# Fitting a Nanobody to a Helical Face of a Sigma Factor

The target is an ECF-type RNA polymerase sigma factor from Flavobacteriaceae, possibly a single domain of it. Sigma factors guide RNA polymerase to promoters.

Target sequence: MLSLFYPIVLNYKEQFTLSEKELIERCCKQDLRAQSELYQLFADKLFHVCLKYSKNYEDAEDTLQDSFLSIFSKIHQYKKKGSFEGWMKRVVINTALQKYRSKAMLNTVPEENIEEGTGEINFEKENISVDYLLSLIQELPDRYRLVFNLYVLDRFSHKEIAAMLKISEGTSKSNLSRARCFLKQKIEANQHIEK

The binder is a nanobody, a single antibody domain that meets its target mainly through three loops, CDR1, CDR2 and CDR3.

Starting binder sequence: QVQLVETGGGLVQPGGSLKLSCAASGSISRIGMMGWYRQAPGKQRELVATMIGKRFTFSEDSVKGRFTISRDNAKNTVYLQMNSLKPEDTAVYYCNALVSGSSGRQYWGQGTQVTVSS

A model of the two together, with the target as the first chain:
């Protein structure tokens, strides 16, 4: 009778998660094991942040890699004001936005040629899954996707968004309106074509 | 279920080279991190090298400059090129992977023996 050998789950405390404080301190010292465990604990959550700011999976994975480089290099700057997860999310958002800050297209489209949406979208009322919503957000043009995520999902003001993207507040408001219109039209078209 | 299979171990003289390979199969849609550990008899398993994505590599100081980790994401395969091997590198080498969306679950291969002796 033959049996397959499977890897033994390690029982040492060093194989399990560290306390958050200990993990941060060791990452500040560039401890390889601590850095690996930080990635294991937060990669999934931070990847979801990358996904909503990205047009596809490959772009999101690239952003996640760049984000962890930034987190590891900047972790000594975390001053424990607010949650550590919140601090890392802010690093991820900033990393995602870097890809677009030099693109002139964030500043331009004649606003008079764009239909403006006036209402908020109630995703629970529309019976829309999170995965479907994510796919629609990924279909948005870059400039609309960024403003929609920052304003609607991550609760930044138009003033903050203007500073972060180096655009006017008017452009931020217009891009949000266009994003809402795009999403509303996609949702309504899907309900109409539903068979 | 992820399965990891290591190959490329064997017996080699000091100063020699080996290339280890670890192929992942099964439910492998998002392997974000792969790496190599080793365990000598009577010792704790220690990290040798790891790779996150395509660009982030971490190596222990004792193997830096001698061992090179690389990854073929299309094949979900990680490699460890081991050069200038020393008797102290003798160990069972284990492949490790972290699958995204598995709540941090790690998967391990069965190991491949590397023996460095004259």
């Amino acid at each position: 009778m033959l049996s397959l050998f499977y890897p033994i789950v390690l029982n040492y405390k060093e194989q399990f998660t560290l306390s958050e404080k200990e993990l941060i301190e060791r990452c500040c010292k560039q401890d390889l094991r601590a850095q690996s465990e930080l990635y294991q604990l937060f990669a999934d959550k931070l990847f979801h942040v990358c996904l909503k700011y990205s047009k596809n999976y490959e772009d999101a994975e690239d952003t996640l890699q760049d984000s962890f480089l930034s987190i590891f290099s900047k972790i000594h700057q975390y001053k424990k004001k607010g949650s550590f997860e919140g601090w890392m999310k802010r690093v991820v958002i900033n990393t995602a936005l870097q890809k677009y800050r030099s693109k002139a297209m964030l500043n331009t489209v004649p606003e008079e040629n764009i239909e403006e949406g006036t209402g908020e979208i109630n995703f629970e009322k529309e019976n829309i899954s999170v995965d479907y919503l994510l796919s629609l957000i990924q279909e948005l043009p870059d400039r609309y996707r960024l403003v929609f995520n920052l304003y609607v999902l991550d609760r930044f003001s138009h003033k903050e968004i203007a500073a972060m993207l180096k655009i006017s507040e008017g452009t931020s408001k217009s891009n949000l309106s266009r994003a809402r219109c795009f999403l509303k039209q996609k949702i309504e078209a899907n309900q109409h074509i539903e068979k | 279920q992820v399965q990891l299979v290591e190959t490329g171990g064997g017996l080699v003289q000091p100063g020699g080279s080996l290339k280890l390979s670890c192929a992942a199969s099964g439910s492998i849609s998002r392997i974000g991190m792969m790496g190599w550990y080793r365990q000598a008899p009577g010792k704790q398993r220690e990290l040798v090298a790891t790779m996150i994505g395509k660009r982030f590599t971490f190596s222990e100081d004792s193997v830096k400059g001698r061992f090179t980790i690389s990854r073929d994401n299309a094949k979900n395969t990680v490699y460890l090129q081991m050069n200038s091997l020393k008797p102290e590198d003798t160990a069972v080498y284990y492949c490790n992977a972290l699958v995204s969306g598995s709540s941090g679950r790690q998967y391990w291969g069965q190991g491949t023996q590397v023996t460095v002796s004259s």

Residues are numbered sequentially along each chain. In the binder, positions 30 to 33 lie in CDR1, 50 to 59 in CDR2 and 98 to 106 in CDR3.

The target surface discussed here is mostly helical. It mixes greasy side chains (L32, F47, L64, F68, L69, F72), aromatic ones with a polar edge (Y39, Y57), amides (Q35, Q40, Q65) and acids (E37, D44, E61, D62, D66). A binder therefore has both hydrophobic patches and negative charge to work with.

Nothing here was tested at the bench: the structures and the effects on binding are all model predictions. Each design adds one or more substitutions to the parent sequence, meaning the best design so far. The model cannot place the starting binder reliably, so its contacts are unknown.

## M33T and G53Q

M33T, in CDR1, replaces a long hydrophobic side chain with a small polar one. G53Q, in CDR2, gives a bare glycine a long amide. What M33 and G53 touch in the parent sequence is unresolved.

Against the parent sequence, M33T with G53Q likely loses on binding. The parent sequence stays. The new residues have no reliable placement either, so contacts cannot explain the result or divide the blame.

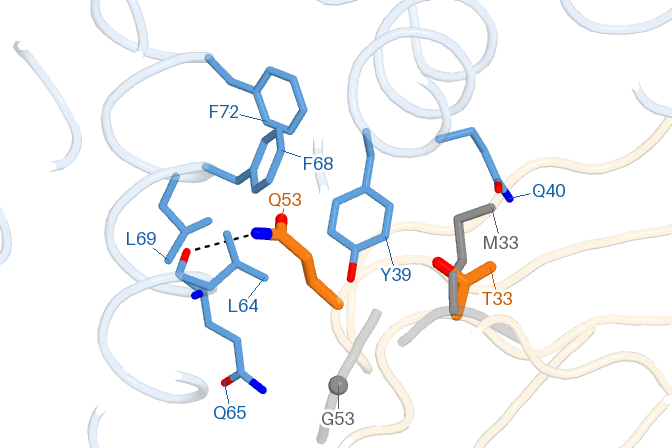
Close-up of M33T and G53Q, with the old side chains gray, the new ones orange, and target residues Y39, Q40, L64, Q65, F68, L69 and F72 blue. Throughout, dashed lines are the polar contacts of just the one model drawn; the text counts only contacts that most of the models share.

## G53R, S59I and S102K

G53R puts a positive charge in CDR2, S59I swaps a small polar residue for a hydrophobic one in the same loop, and S102K adds a second positive charge in CDR3. None of the original residues has a known contact.

In the G53R, S59I and S102K variant, the binder's predicted hold on the target is weaker, and the parent sequence is kept. The new contacts are equally unclear. The acids on the target might seem to invite positive charge, but evidently adding it is not enough by itself.

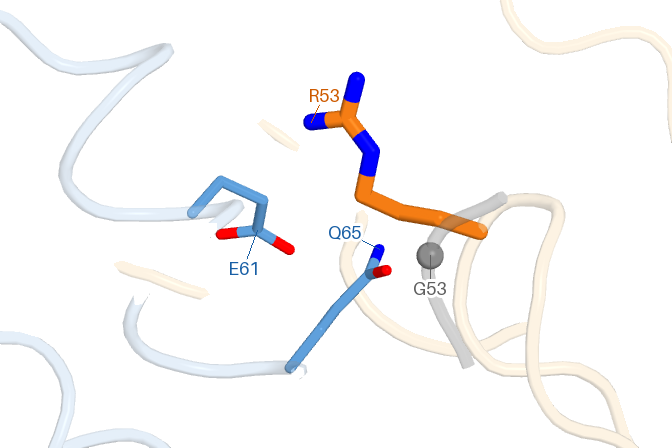
Close-up of G53R with target residues E61 and Q65.

## R55T and F58W

Both substitutions are in CDR2. R55T trades a long, positively charged side chain for a short neutral one; F58W trades one aromatic for a larger one. The partners of R55 and F58 are not resolved.

If R55T and F58W are introduced, the predicted verdict for binding is impairment, so the parent sequence does not change. No trusted contacts emerge for T55 or W58. Losing a positive charge opposite an acid-rich surface may be part of the cost, but the added bulk at 58 could matter as well.

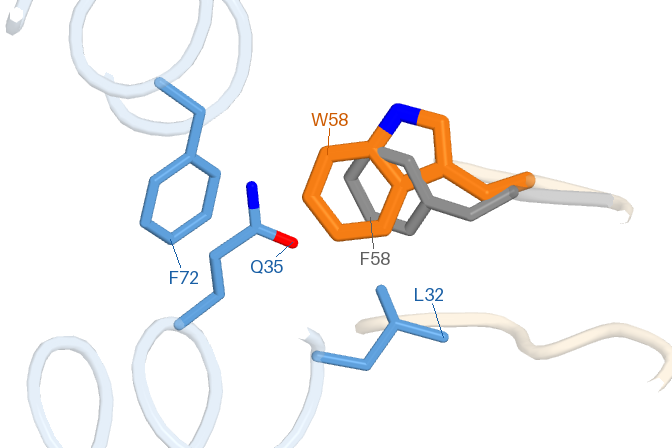
Close-up of F58W with target residues L32, Q35 and F72, the old binder laid onto the new pose.

## G32Y, R55N and S59L

G32Y places a large aromatic in CDR1 where there was no side chain. In CDR2, R55N removes a positive charge and S59L turns a small polar residue greasy. Again, the old residues have no dependable contacts.

Should G32Y, R55N and S59L be adopted, the model expects the target to be held more weakly. The parent sequence carries on. The new side chains are not reliably placed; the lost charge at 55 is again a plausible factor, though not one this design can isolate.

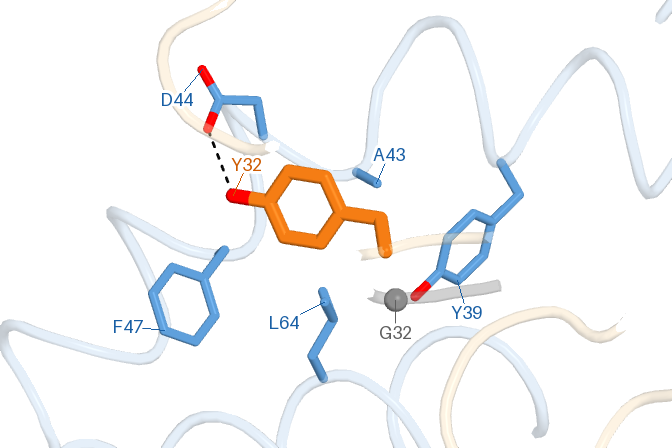
Close-up of G32Y with target residues Y39, A43, D44, F47 and L64.

## T50S, G53L and G101V

T50S trims a CDR2 side chain while keeping its hydroxyl. G53L and G101V put hydrophobic side chains on glycines in CDR2 and CDR3. The parent contacts at all three positions are unknown.

After T50S, G53L and G101V, the predicted affinity for the target is lower, and the parent sequence remains. The contacts offer no explanation. Replacing glycine can restrict a loop's flexibility, which may contribute here.

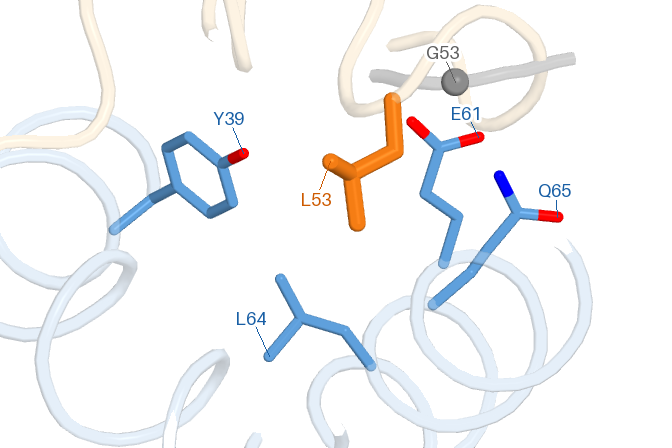
Close-up of G53L with target residues Y39, E61, L64 and Q65.

## F58L and L98R

F58L, in CDR2, exchanges an aromatic for a smaller aliphatic side chain. L98R, in CDR3, exchanges a hydrophobic side chain for a positively charged one. Neither F58 nor L98 has a resolved partner.

Once F58L and L98R are in the sequence, affinity is expected to be lower. The parent sequence is retained. With no reliable contacts before or after, the cause stays open, and neither substitution can be condemned on its own.

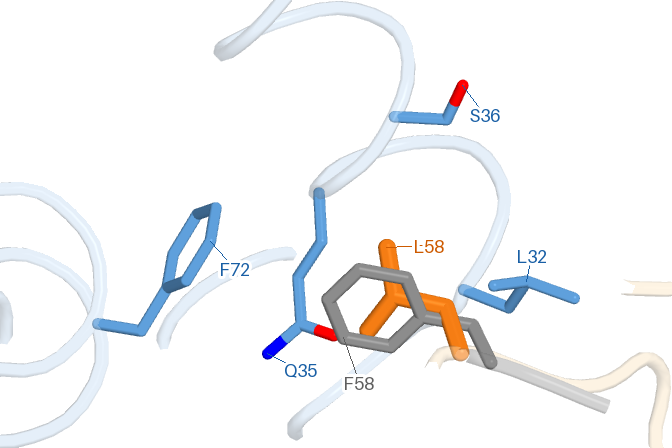
Close-up of F58L with target residues L32, Q35, S36 and F72.

## R55K, F56L and G104S

In CDR2, R55K keeps the positive charge on a different side chain, and F56L replaces an aromatic with an aliphatic. In CDR3, G104S adds a small polar group. The original contacts are unresolved.

Against the parent sequence, R55K, F56L and G104S together likely tie on binding, so the parent sequence is not replaced. The model still gives no firm contacts. Unlike R55T and R55N, R55K preserves the charge, which may help explain why this group avoids a predicted loss.

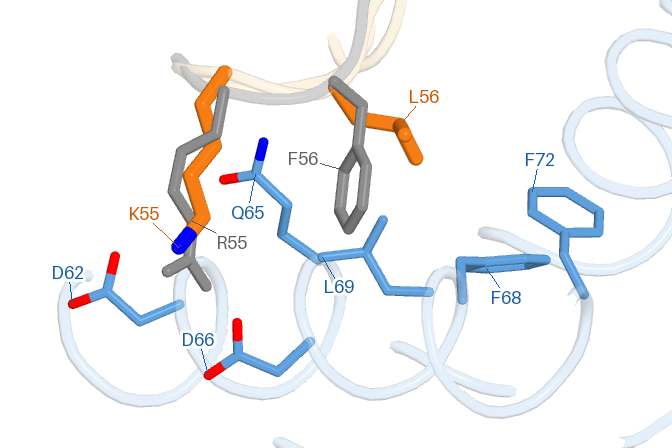
Close-up of R55K and F56L with target residues D62, Q65, D66, F68, L69 and F72.

## I52P, L98R and S103T

I52P puts a rigid proline in CDR2. L98R brings positive charge to CDR3, and S103T slightly enlarges a polar side chain there. No contacts are known for the residues being replaced.

In the I52P, L98R and S103T variant, the binder's hold on the target is predicted to be weaker. The parent sequence stands. The new contacts are unresolved too; proline's restricted backbone may disturb the loop, but L98R and S103T are also possible contributors.

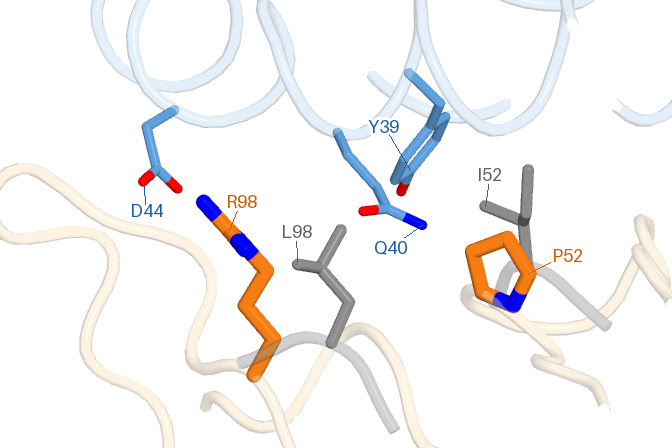
Close-up of I52P and L98R with target residues Y39, Q40 and D44.

## R55Q and F56V

These neighbors are both in CDR2. R55Q keeps a long polar side chain but drops its charge, while F56V replaces a large aromatic with a small branched aliphatic. Their partners in the parent sequence are unclear.

If R55Q and F56V are introduced, the verdict for binding is predicted to be impairment, and the parent sequence is unchanged. There are still no trusted contacts. Loss of charge at 55 is once more a reasonable suspect, with the shorter side chain at 56 as another.

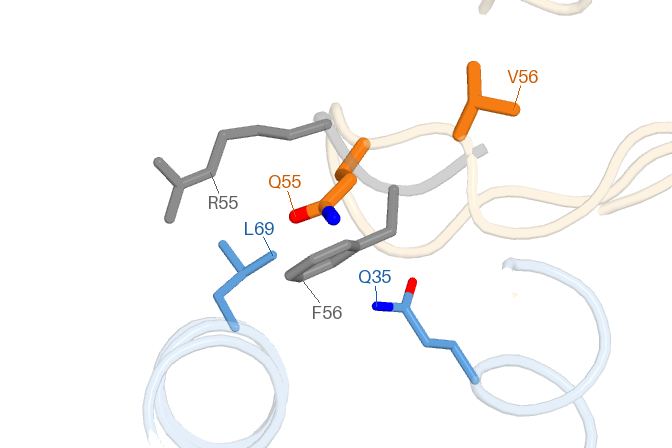
Close-up of R55Q and F56V with target residues Q35 and L69, the old binder laid onto the new pose.

## G53Q and F58L

G53Q gives CDR2 a long amide side chain, and F58L swaps an aromatic for a smaller aliphatic in the same loop. Both have appeared before with other partners. G53 and F58 have no reliable contacts in the parent sequence.

Should G53Q and F58L be adopted, the target is predicted to be held more tightly. This design becomes the parent sequence.

The model can now place both residues. Q53 hydrogen-bonds to target Y39 and rests against Y39 and Q65; L58 lies against L32 and Q35. A polar side chain near Y39 and Q65, and a hydrophobic one near L32, plausibly suit their surroundings. The gain belongs to the pair.

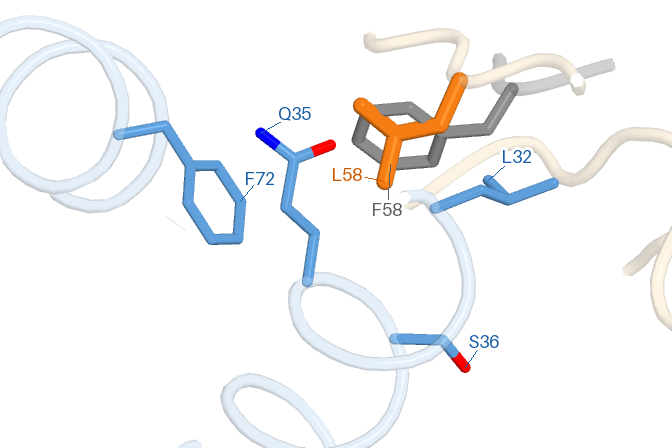
Close-up of F58L with target residues L32, Q35, S36 and F72.

## F56L

F56L is a lone CDR2 substitution, aromatic to aliphatic. In the parent sequence, F56 sits against target L69 and F72.

After F56L, the predicted affinity for the target is much higher, and the new sequence becomes the parent.

L56 keeps both contacts and adds Q65 and F68. Leucine is smaller than phenylalanine but still strongly hydrophobic, so it may settle better among these greasy side chains. Because nothing else changes, the predicted gain can be assigned to this substitution in this background.

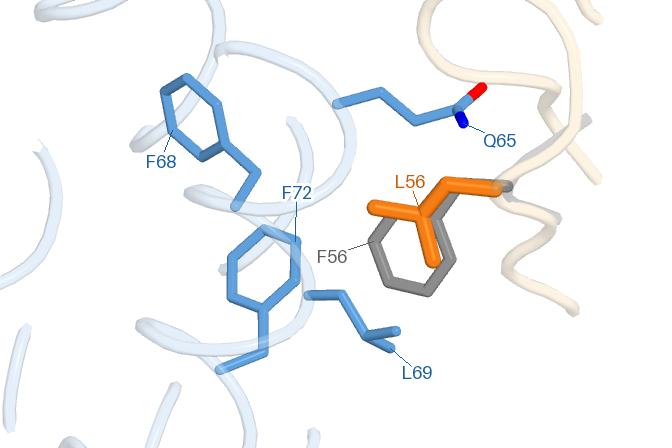
Close-up of F56L with target residues Q65, F68, L69 and F72.

## L58I and L98Y

L58I, in CDR2, changes only the shape of an aliphatic side chain. L98Y, in CDR3, introduces an aromatic with a hydroxyl. In the parent sequence, L58 touches target L32, Q35 and F72, while L98 touches Y39 and Q40.

Once L58I and L98Y are in the sequence, affinity is expected to be far lower. The parent sequence keeps its place.

I58 retains L32 and Q35 but loses F72. Y98 keeps both neighbors and gains a hydrogen bond to the backbone of Q40. The lost hydrophobic contact with F72 may therefore outweigh the added polar one, though the two substitutions are not separated here.

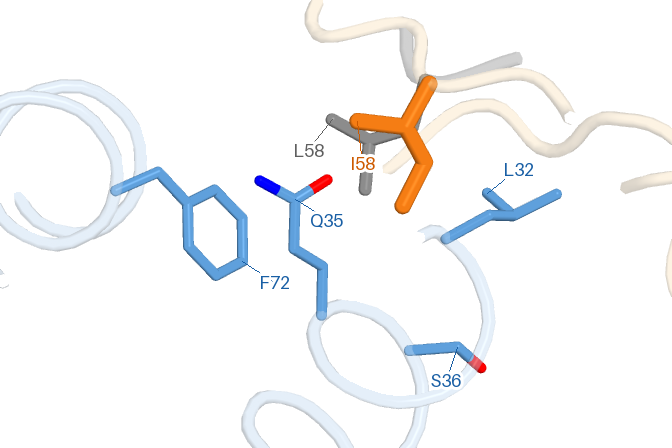
Close-up of L58I with target residues L32, Q35, S36 and F72.

## M33T, L98R and G101N

M33T makes a CDR1 position smaller and polar. In CDR3, L98R adds positive charge and G101N adds an amide. In the parent sequence, M33 and L98 both rest on target Y39 and Q40, and the backbone of G101 hydrogen-bonds to D44.

Against the parent sequence, M33T, L98R and G101N together likely win on binding. They are carried forward.

The binder shifts on the target. T33 stays against Y39 and hydrogen-bonds to Q40, R98 lies on Q40, and N101 has only slight contact with D44. Elsewhere, I31 gains a backbone hydrogen bond to Y39 and contacts with F47 and L64, while backbone hydrogen bonds from G32 to Y39 and from K54 and R55 to Q65 disappear. The extra hydrophobic contact by I31 may help, but credit stays with the group.

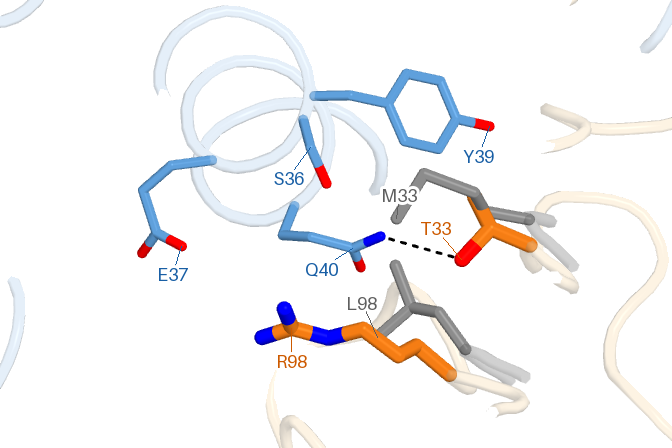
Close-up of M33T and L98R with target residues S36, E37, Y39 and Q40.

## L58I

L58I returns, this time alone. In the parent sequence, L58 again touches target L32, Q35 and F72.

In the L58I variant, the binder's predicted hold on the target is much weaker, so the parent sequence remains.

The model no longer places the binder reliably, and I58 has no trusted contacts. Isoleucine is as greasy as leucine but branches closer to the backbone, so shape rather than polarity is the likely issue. The substitution is costly by itself in this background.

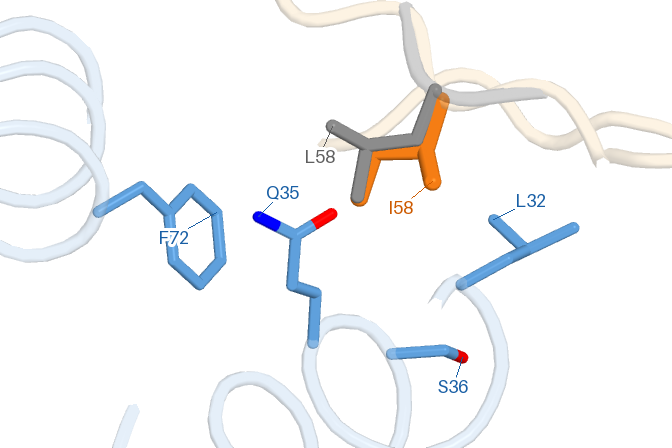
Close-up of L58I with target residues L32, Q35, S36 and F72, the variant laid onto the earlier design's pose.

## T50I and V99Q

T50I, in CDR2, replaces a small polar side chain with a larger hydrophobic one. V99Q, in CDR3, does roughly the reverse. In the parent sequence, T50 only grazes target L32, and V99 has no lasting contact.

If T50I and V99Q are introduced, the predicted verdict for binding is improvement. Both enter the parent sequence.

I50 makes only light contact with L32 and S36, and Q99 still has no lasting partner. I31 gains contact with D44, while Q53 loses its hydrogen bond to Y39. More hydrophobic surface near L32 might help, but these modest changes do not really explain the result.

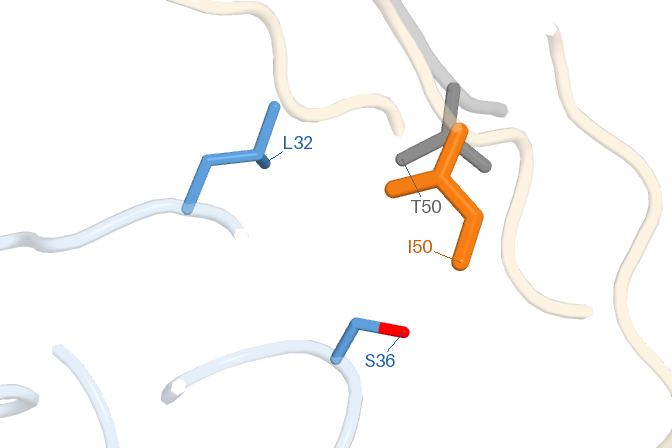
Close-up of T50I with target residues L32 and S36.

## R98K

R98K, in CDR3, exchanges one positively charged side chain for another. In the parent sequence, R98 forms a salt bridge with target E37 and lies against Q40.

Should R98K be adopted, the target is predicted to be held about equally tightly. The parent sequence keeps R98.

K98 stays on Q40 and reaches Y12, but the salt bridge with E37 is gone. S100 and G104 gain backbone hydrogen bonds to Y12, and Q106 now rests against it. These gains may offset the lost salt bridge.

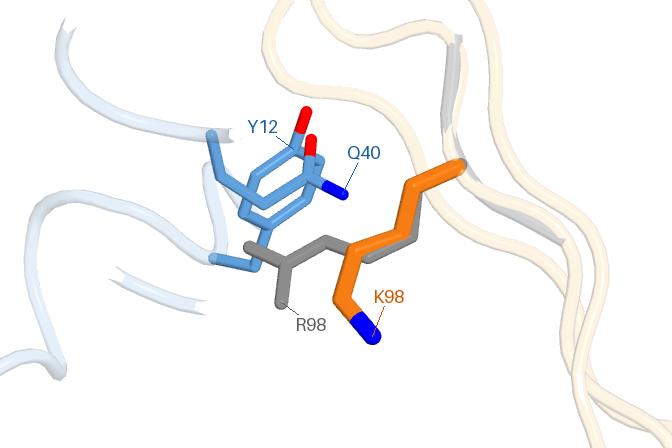
Close-up of R98K with target residues Y12 and Q40, the old binder laid onto the new pose.

## The best design

The best design is the parent sequence that took up T50I and V99Q. It is predicted to bind far better than the starting binder, and the model places it with confidence.

Final binder sequence: QVQLVETGGGLVQPGGSLKLSCAASGSISRIGTMGWYRQAPGKQRELVAIMIQKRLTLSEDSVKGRFTISRDNAKNTVYLQMNSLKPEDTAVYYCNARQSNSSGRQYWGQGTQVTVSS

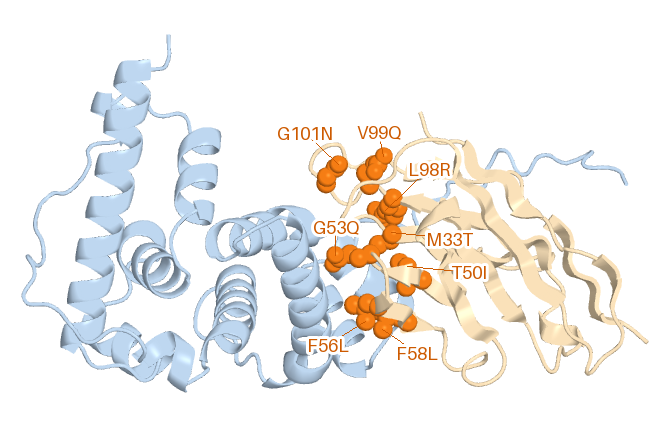
The whole final complex, with the target pale blue, the binder pale orange, and side chains that differ from the start shown as orange spheres.

## What this target wants from a binder

The predictions favor a CDR2 that is hydrophobic at 56 and 58 and polar or charged at 53 and 55. Leucine at 58 has the firmest support: it touches target L32, Q35 and F72, and isoleucine is predicted to be costly even alone. Leucine at 56 is strongly favored over phenylalanine in one background, although it only ties within a group in another. Valine there appears only in a losing pair.

At 55, keep arginine. In the final design it forms salt bridges with D62 and D66 and hydrogen-bonds to Q65. Every neutral replacement sits in a losing group, while lysine sits in a tied one, so a need for positive charge is likely but not isolated. Glutamine at 53, which finally hydrogen-bonds to the backbones of E61 and Q65, succeeds beside L58 but not beside T33 in the starting binder. Arginine and leucine at 53 appear only in losing groups.

CDR1 supplies R30, which pairs with E61, and I31, which fills a pocket lined by A43, F47 and L64. Neither was varied, so preserving them is sensible rather than proven. T33 hydrogen-bonds to Q40, but its benefit appears only alongside other substitutions.

In CDR3, a positive charge at 98 suits E37 and Q40, with arginine and lysine predicted to be nearly equal. Yet L98R also appears in losing groups, so it depends on its context. Tyrosine at 98 was tried only with the costly L58I and remains unjudged.

Above all, the predictions advise against altering the shape of the leucine at 58, removing the charge at 55, or assuming that a substitution will behave the same way in every background.